Our target is a Fido domain-containing protein from the bacterial candidate phyla, and the sequence may be just one domain of it. The site is a mostly helical surface near its C-terminus, where aromatic and aliphatic side chains sit among polar ones.

The target sequence is: MQFITVDEVKRVAFVLAQKQLVGDEPIPSFESRYAGKLENCLAQSAVTYAKRSLYPTLIDKASIIFYLMIKNHPFLNGNKRIAVTSLMLLMYKNNHWLKVDPRNFYEFAVWIASSPAKLQKEVVEAIKSFIKIHLIKRT

We start from this nanobody: DVQLQASGGGSVQAGGSLRLSCVASQNISSFLMLGWYRQVPGSQRERVALIIGQIALAAGSVEGRFTISRDNAKNSIYLQMNNLKPEDSAVYYCRAANRDDYWGQGTQVTVSS

In silico complex, binder last:
């Protein structure tokens, strides 16, 4: 299983997000982000309890990263778009892809953003289901 | 193939209520996303309310006034619309989605001043 790094988000996912969804507000530079927040979002996927991973599968890791990047706002703007492109990059690195209309994917991200923070467990389960439904093997 | 039949639209005075219904030809418990959308002529279709998984959320413009619900036993999706305003006048479409995306035919809601 391959992970996504801060540098890969910067070089790939962030750049892709800046180019996508014509008509949305511009995304400020990567350097304008809130220090440490992206790093914390990515690190949560590797958390263990009693020497067991809390997020053992690719889908588990992808789901918590996607949720946190939307809810914890590591960037000044474009958090939903960058979360979408980061999730796609994570799937790509692990020989998978998500076959879904980009507008429907973004609508899902908007829905997550509007969700109450107290429903994190339920929203993360919905993200796992979304990924499972749309997941395909690449190549 | 899944077919969705929307009903319950009509004319109502401002401040009134309507309940929209959408009956699916198949079991709705298997769908990840269930929703209501609306469209006025010349505009894009906009989200009104969605159920995703176990969570129902209304769009900010109708929050506190509209409530989406489901009844899996009746294969039905509902939109309870309270305190209706002239701005709510539109064709309302129900939606059910997982991998594939299915839409109802629409039902007209007209709110007069």
């Amino acid at each position: 299983m391959q992970f996504i790094t801060v540098d890969e988000v910067k070089r790939v996912a962030f750049v892709l997000a800046q180019k996508q969804l014509v008509g949305d507000e511009p995304i400020p530079s990567f350097e304008s982000r809130y220090a440490g927040k992206l790093e914390n979002c990515l690190a949560q996927s590797a958390v263990t309890y009693a020497k067991r991973s809390l997020y053992p599968t690719l889908i588990d890791k992808a789901s918590i990263i996607f949720y946190l990047m939307i809810k914890n706002h590591p960037f000044l703007n474009g958090n939903k778009r960058i979360a979408v492109t980061s999730l796609m990059l994570l799937m790509y690195k692990n020989n998978h892809w998500l076959k879904v209309d980009p507008r429907n994917f973004y609508e899902f991200a908007v829905w997550i953003a509007s969700s109450p923070a107290k429903l994190q467990k339920e929203v993360v389960e919905a993200i796992k289901s979304f990924i499972k439904i749309h997941l395909i093997k690449r190549t | 193939d899944v077919q969705l039949q929307a009903s319950g639209g009509g004319s109502v005075q401002a401040g009134g209520s309507l309940r929209l219904s959408c009956v699916a030809s198949q079991n709705i418990s298997s769908f990840l996303m269930l929703g209501w959308y609306r469209q006025v002529p010349g505009s894009q279709r906009e989200r009104v309310a969605l159920i995703i998984g176990q969570i129902a959320l209304a769009a900010g413009s109708v929050e506190g006034r509209f409530t989406i619900s489901r009844d899996n036993a009746k294969n039905s999706i509902y939109l309870q619309m309270n305190n209706l305003k002239p701005e709510d006048s539109a064709v309302y479409y129900c939606r059910a989605a997982n991998r594939d995306d299915y839409w109802g035919q629409g039902t007209q809601v007209t709110v007069s001043s």

Every structure and outcome here is computed, so binding is a model's prediction and has not been measured. Numbering runs sequentially along each chain, with no antibody scheme.

At the start, the binder's CDR2 gathers Leu50, Ile52, Ile55 and Leu57 around target Trp111. In CDR1, Leu32 rests on target Ser129, Phe130 and Ile133. Framework Tyr37 and CDR3's Arg95 engage target Glu107, and CDR3's Arg99 reaches the backbone of target Ile133. Substitutions are always in the binder, and each variant is built on the best design so far, the current lead.

We begin with leucine 32 to glutamate and leucine 57 to tyrosine. Predicted binding is reduced, and the model finds no reliable pose. A charge beside target Phe130 and Ile133 could be costly, as could a large ring between target Trp111 and Ser115, but we cannot separate the two.

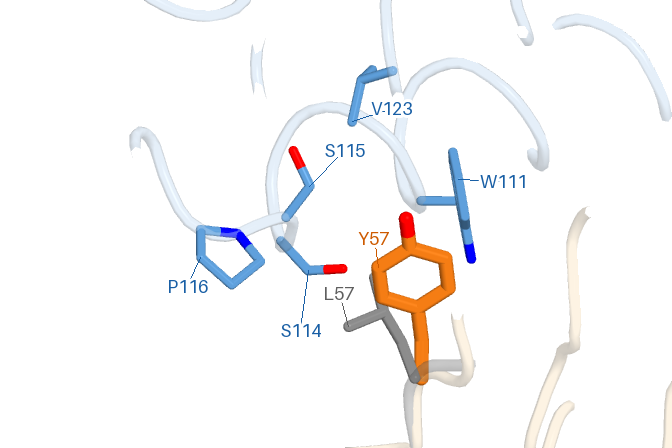
Leucine 57 to tyrosine, with the variant laid onto the earlier design's pose, near target Trp111, Ser115 and Pro116 (old side chain gray, new orange, target blue). Only one of the repeated predictions is pictured each time, with dashes for its possible hydrogen bonds; the description keeps to bonds found in a majority of the models.

Pairing leucine 50 to isoleucine with leucine 57 to tyrosine also reduces predicted binding. Both leucines lay against target Trp111, and again the pose is uncertain. Tyrosine is the common suspect, though it is never tested alone.

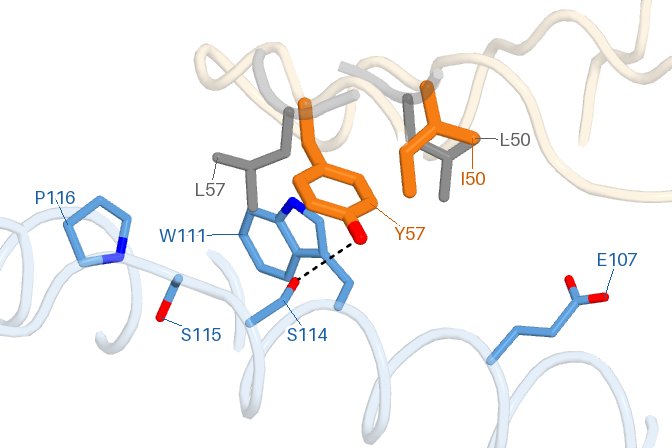
Leucine 50 to isoleucine and leucine 57 to tyrosine, with target Glu107, Trp111 and Ser115.

Next comes aspartate 101 to alanine, in CDR3, and predicted binding is improved. Either residue only grazes target Asn104, and binder Arg95 loses its salt bridge to target Glu107, so the contacts do not explain the gain. Ala101 is carried forward.

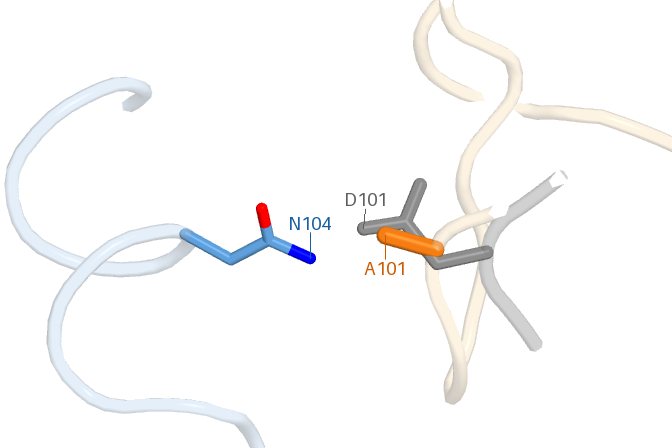
Aspartate 101 to alanine, beside target Asn104.

With isoleucine 52 to proline, predicted binding is reduced. Isoleucine touched both Phe108 and Trp111 on the target, while proline reaches only Trp111. Binder Met33 picks up Phe108, apparently without making up the difference in this setting.

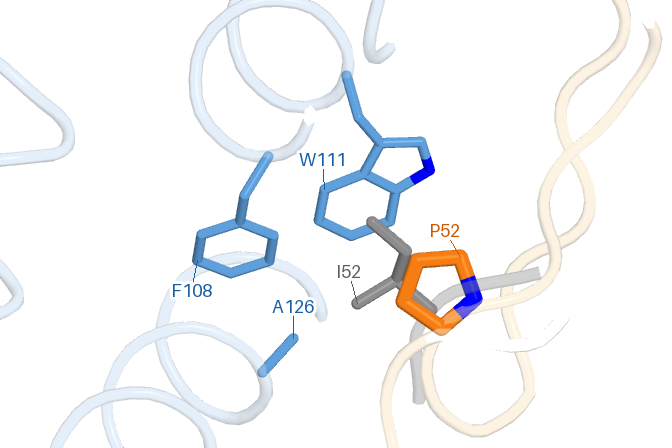
Isoleucine 52 to proline, with target Phe108, Trp111 and Ala126.

Changing asparagine 98 to aspartate and arginine 99 to glutamine greatly reduces predicted binding, leaving no dependable pose. Asn98 had leaned on target Ile133 and hydrogen-bonded through its backbone to His134, while Arg99 bonded to the Ile133 backbone. Shortening that reach or making the loop more negative may be responsible.

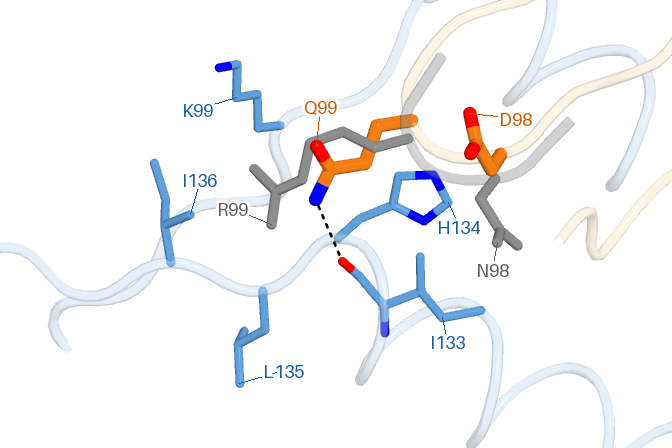
Asparagine 98 to aspartate and arginine 99 to glutamine, near target Ile133, His134 and Leu135.

Methionine 33 to leucine, in CDR1, brings a large reduction in predicted binding. The methionine only brushed target Phe130, yet without it the complex cannot be placed with confidence. Perhaps its flexible, unbranched chain fits where a branched one cannot.

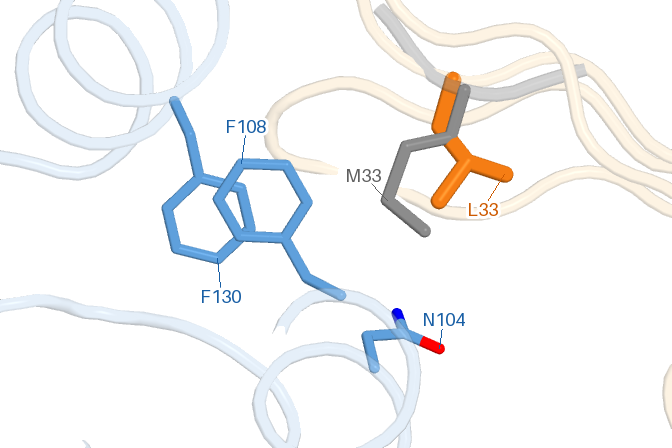
Methionine 33 to leucine, with target Asn104, Phe108 and Phe130.

Now take leucine 50 to tyrosine with arginine 99 to lysine: predicted binding is reduced. Tyrosine still lies on target Trp111. Lysine touches target His134 and bonds through its backbone to Asn104, but the bond to Ile133 is gone. Binder Met33 gains target Phe108 and the Arg95 salt bridge returns, evidently not enough to compensate.

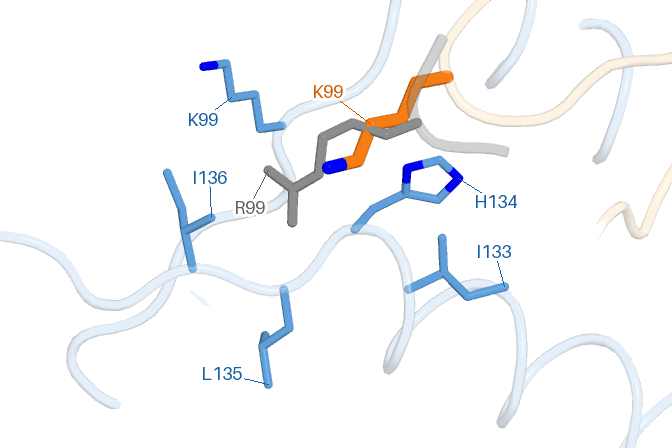
Arginine 99 to lysine, near target Lys99, Ile133 and His134.

For arginine 99 to asparagine alone, predicted binding is greatly reduced and no convincing pose emerges. This isolates the arginine. Its long chain and guanidinium group probably reach the backbone of target Ile133 in a way that a short amide cannot.

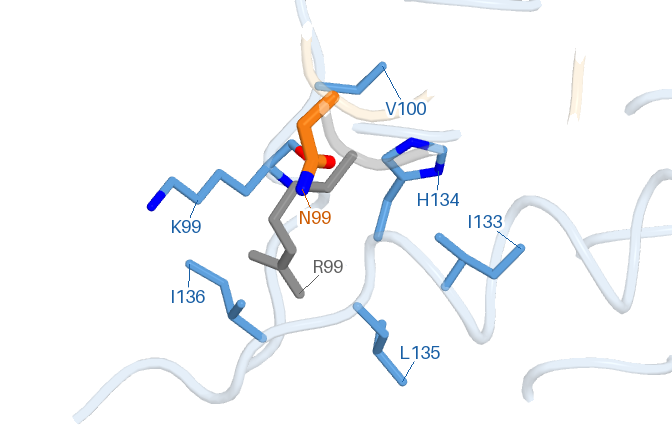
Arginine 99 to asparagine, near target Ile133, His134 and Leu135.

Isoleucine 55 to valine improves predicted binding. Isoleucine touched target Trp111, Leu119, Glu122 and Val123, whereas valine here keeps only Trp111 and Glu122. Losing a carbon may let CDR2 settle more comfortably, although the contacts alone do not show why. Val55 joins the current lead.

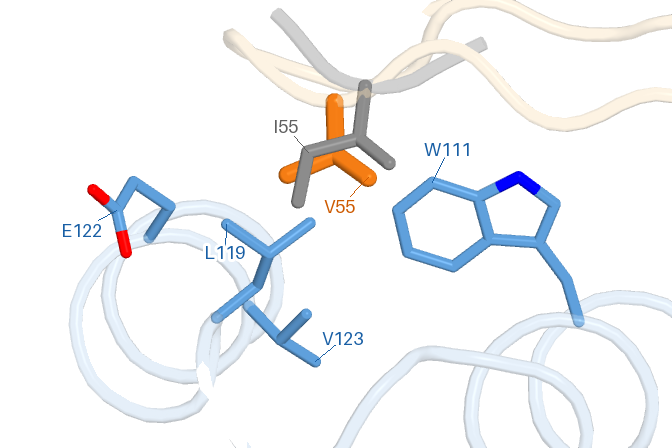
Isoleucine 55 to valine, among target Trp111, Leu119, Glu122 and Val123.

When we change serine 30 to isoleucine, predicted binding is reduced. Neither side chain makes lasting contact with the target, so any effect on CDR1's shape or solvation is conjecture.

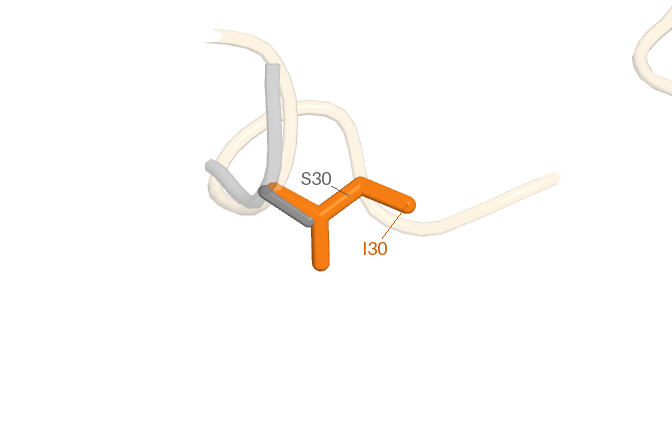
Serine 30 to isoleucine, with the old binder laid onto the new pose and no target residue close enough to draw.

Isoleucine 52 to proline returns, now with leucine 57 to valine, and predicted binding is improved. This time proline holds both target Phe108 and Trp111, and Val57 adds Ser114 to its contacts with Trp111 and Ser115. The backbone of binder Val55 gains a hydrogen bond to Trp111, while binder Leu32 reaches target Ala126 and Met33 reaches Phe108.

Both substitutions stay. Proline was unfavorable earlier, so its value seems to depend on its neighbors, here valines at 55 and 57.

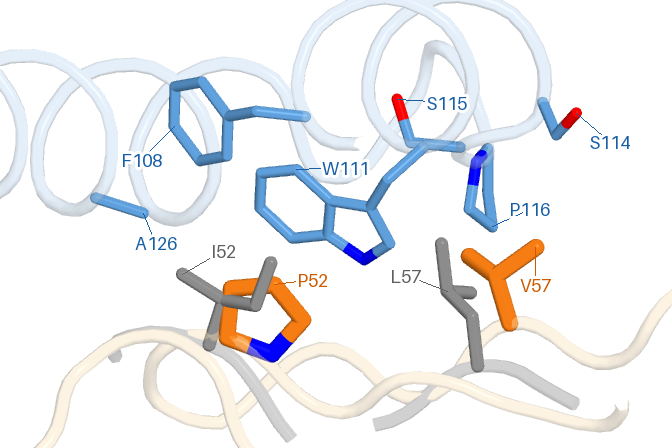
Isoleucine 52 to proline and leucine 57 to valine, with target Phe108, Trp111, Ser114 and Ser115.

Leucine 32 to serine, together with glutamine 54 to serine, improves predicted binding. Ser32 gives up target Ala126, Ser129 and Ile133, keeps Phe130, and hydrogen-bonds to His134. Ser54 lightly touches target Glu122, where glutamine had no stable contact. Binder Met33 gains target Glu107, and Asn98 leaves Ile133. A small polar residue may suit the edge by His134, but credit belongs to the pair, and both enter the current lead.

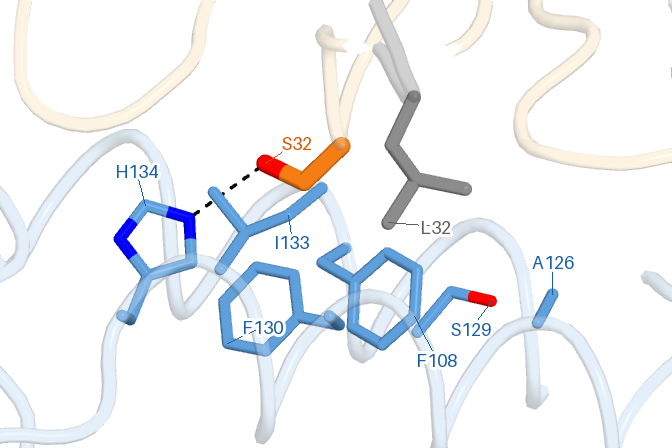
Leucine 32 to serine, with target Phe130, Ile133 and His134.

We follow with proline 52 to glutamate and serine 54 to threonine, for which predicted binding is reduced. Glutamate keeps target Trp111 but loses Phe108, and threonine loses the light touch on Glu122. Despite some new contacts elsewhere, binder Val55 also leaves Glu122, and Arg99 drops a bond to the backbone of target Leu135. A carboxylate plausibly sits poorly against two aromatic rings.

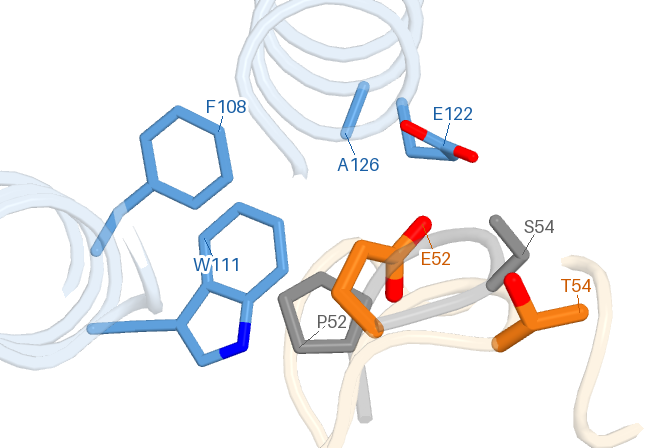
Proline 52 to glutamate and serine 54 to threonine, near target Phe108, Trp111 and Glu122.

Serine 32 to phenylalanine with valine 57 to isoleucine reduces predicted binding by a wide margin. Phenylalanine spreads across target Phe108, Ala126, Ser129, Phe130 and Ile133 but cannot keep serine's bond to His134. Isoleucine trades target Ser114 for Pro116 and Leu119.

Meanwhile, binder Val55 loses its bond to Trp111, along with contacts to Leu119 and Val123 that it has regained in the current lead. Binder Arg99 also comes close to the like-charged target Lys99. The added bulk may push the binder out of its seat.

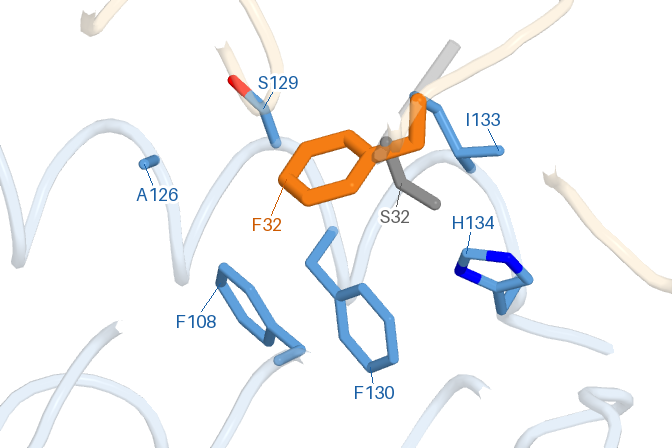
Serine 32 to phenylalanine, with target Phe108, Ala126, Phe130, Ile133 and His134.

With leucine 50 to threonine and proline 52 to valine, we see reduced predicted binding. Valine keeps both target aromatics, but threonine scarcely reaches Trp111. Binder Val55 loses target Leu119 and Val123, and Arg99 loses its Ile133 bond while nearing target Lys99. Thinner cover on the tryptophan is one possible cause.

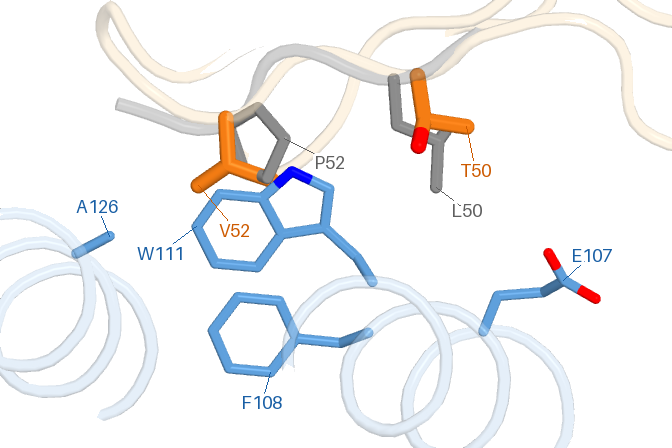
Leucine 50 to threonine and proline 52 to valine, with target Glu107, Phe108 and Trp111.

Combining serine 32 to asparagine with leucine 50 to tyrosine leaves predicted binding sharply reduced. Asparagine keeps target Phe130 and the His134 bond, and adds Ile133. Tyrosine stays on target Trp111 and bonds to the backbones of Glu107 and Trp111. The only contact lost is binder Val55 with target Val123, which hardly accounts for so large a drop.

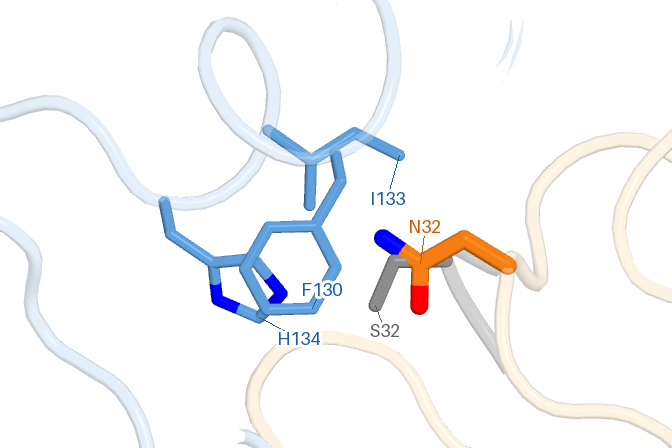
Serine 32 to asparagine, with target Phe130, Ile133 and His134.

The best design overall is therefore the one carrying Ser32, Pro52, Ser54, Val55, Val57 and Ala101. Its predicted binding is greatly improved over the start, and its interface is modelled with confidence.

Its sequence is: DVQLQASGGGSVQAGGSLRLSCVASQNISSFSMLGWYRQVPGSQRERVALIPGSVAVAAGSVEGRFTISRDNAKNSIYLQMNNLKPEDSAVYYCRAANRDAYWGQGTQVTVSS

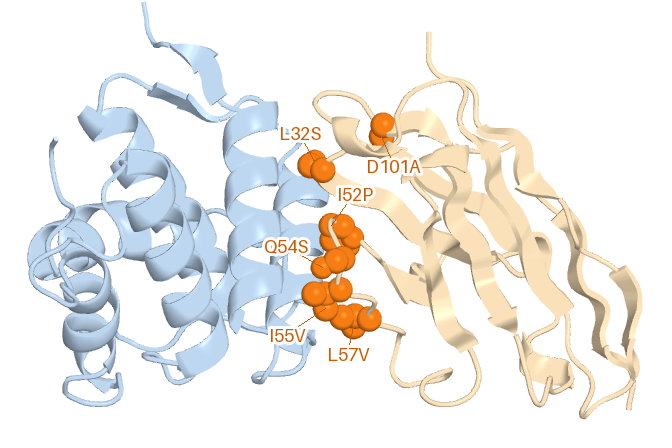
The whole final complex, with the target pale blue, the binder pale orange and side chains that differ from the start as orange spheres.

So what does this target want? The predictions favor compact, nonpolar side chains around its Trp111 and Phe108: binder Leu50, Pro52 in the company of Val55 and Val57, and flexible Met33. They favor Ser32 by target Phe130 and His134, introduced together with Ser54, and a long Arg99 bonding to the backbone of target Ile133 and Leu135. Binder Tyr37 and Arg95, never varied, supply hydrogen bonds to target Glu107 and Asn104, and alanine is preferred to aspartate at binder position 101.

The predictions disfavor replacing Met33 with leucine, Arg99 with asparagine, or Ser30 with isoleucine. On weaker evidence from paired substitutions, they also disfavor aromatic rings at binder positions 32, 50 and 57, and glutamate at 32 or 52. Across these models, a comfortable fit around the target's tryptophan seems to matter more than adding contacts.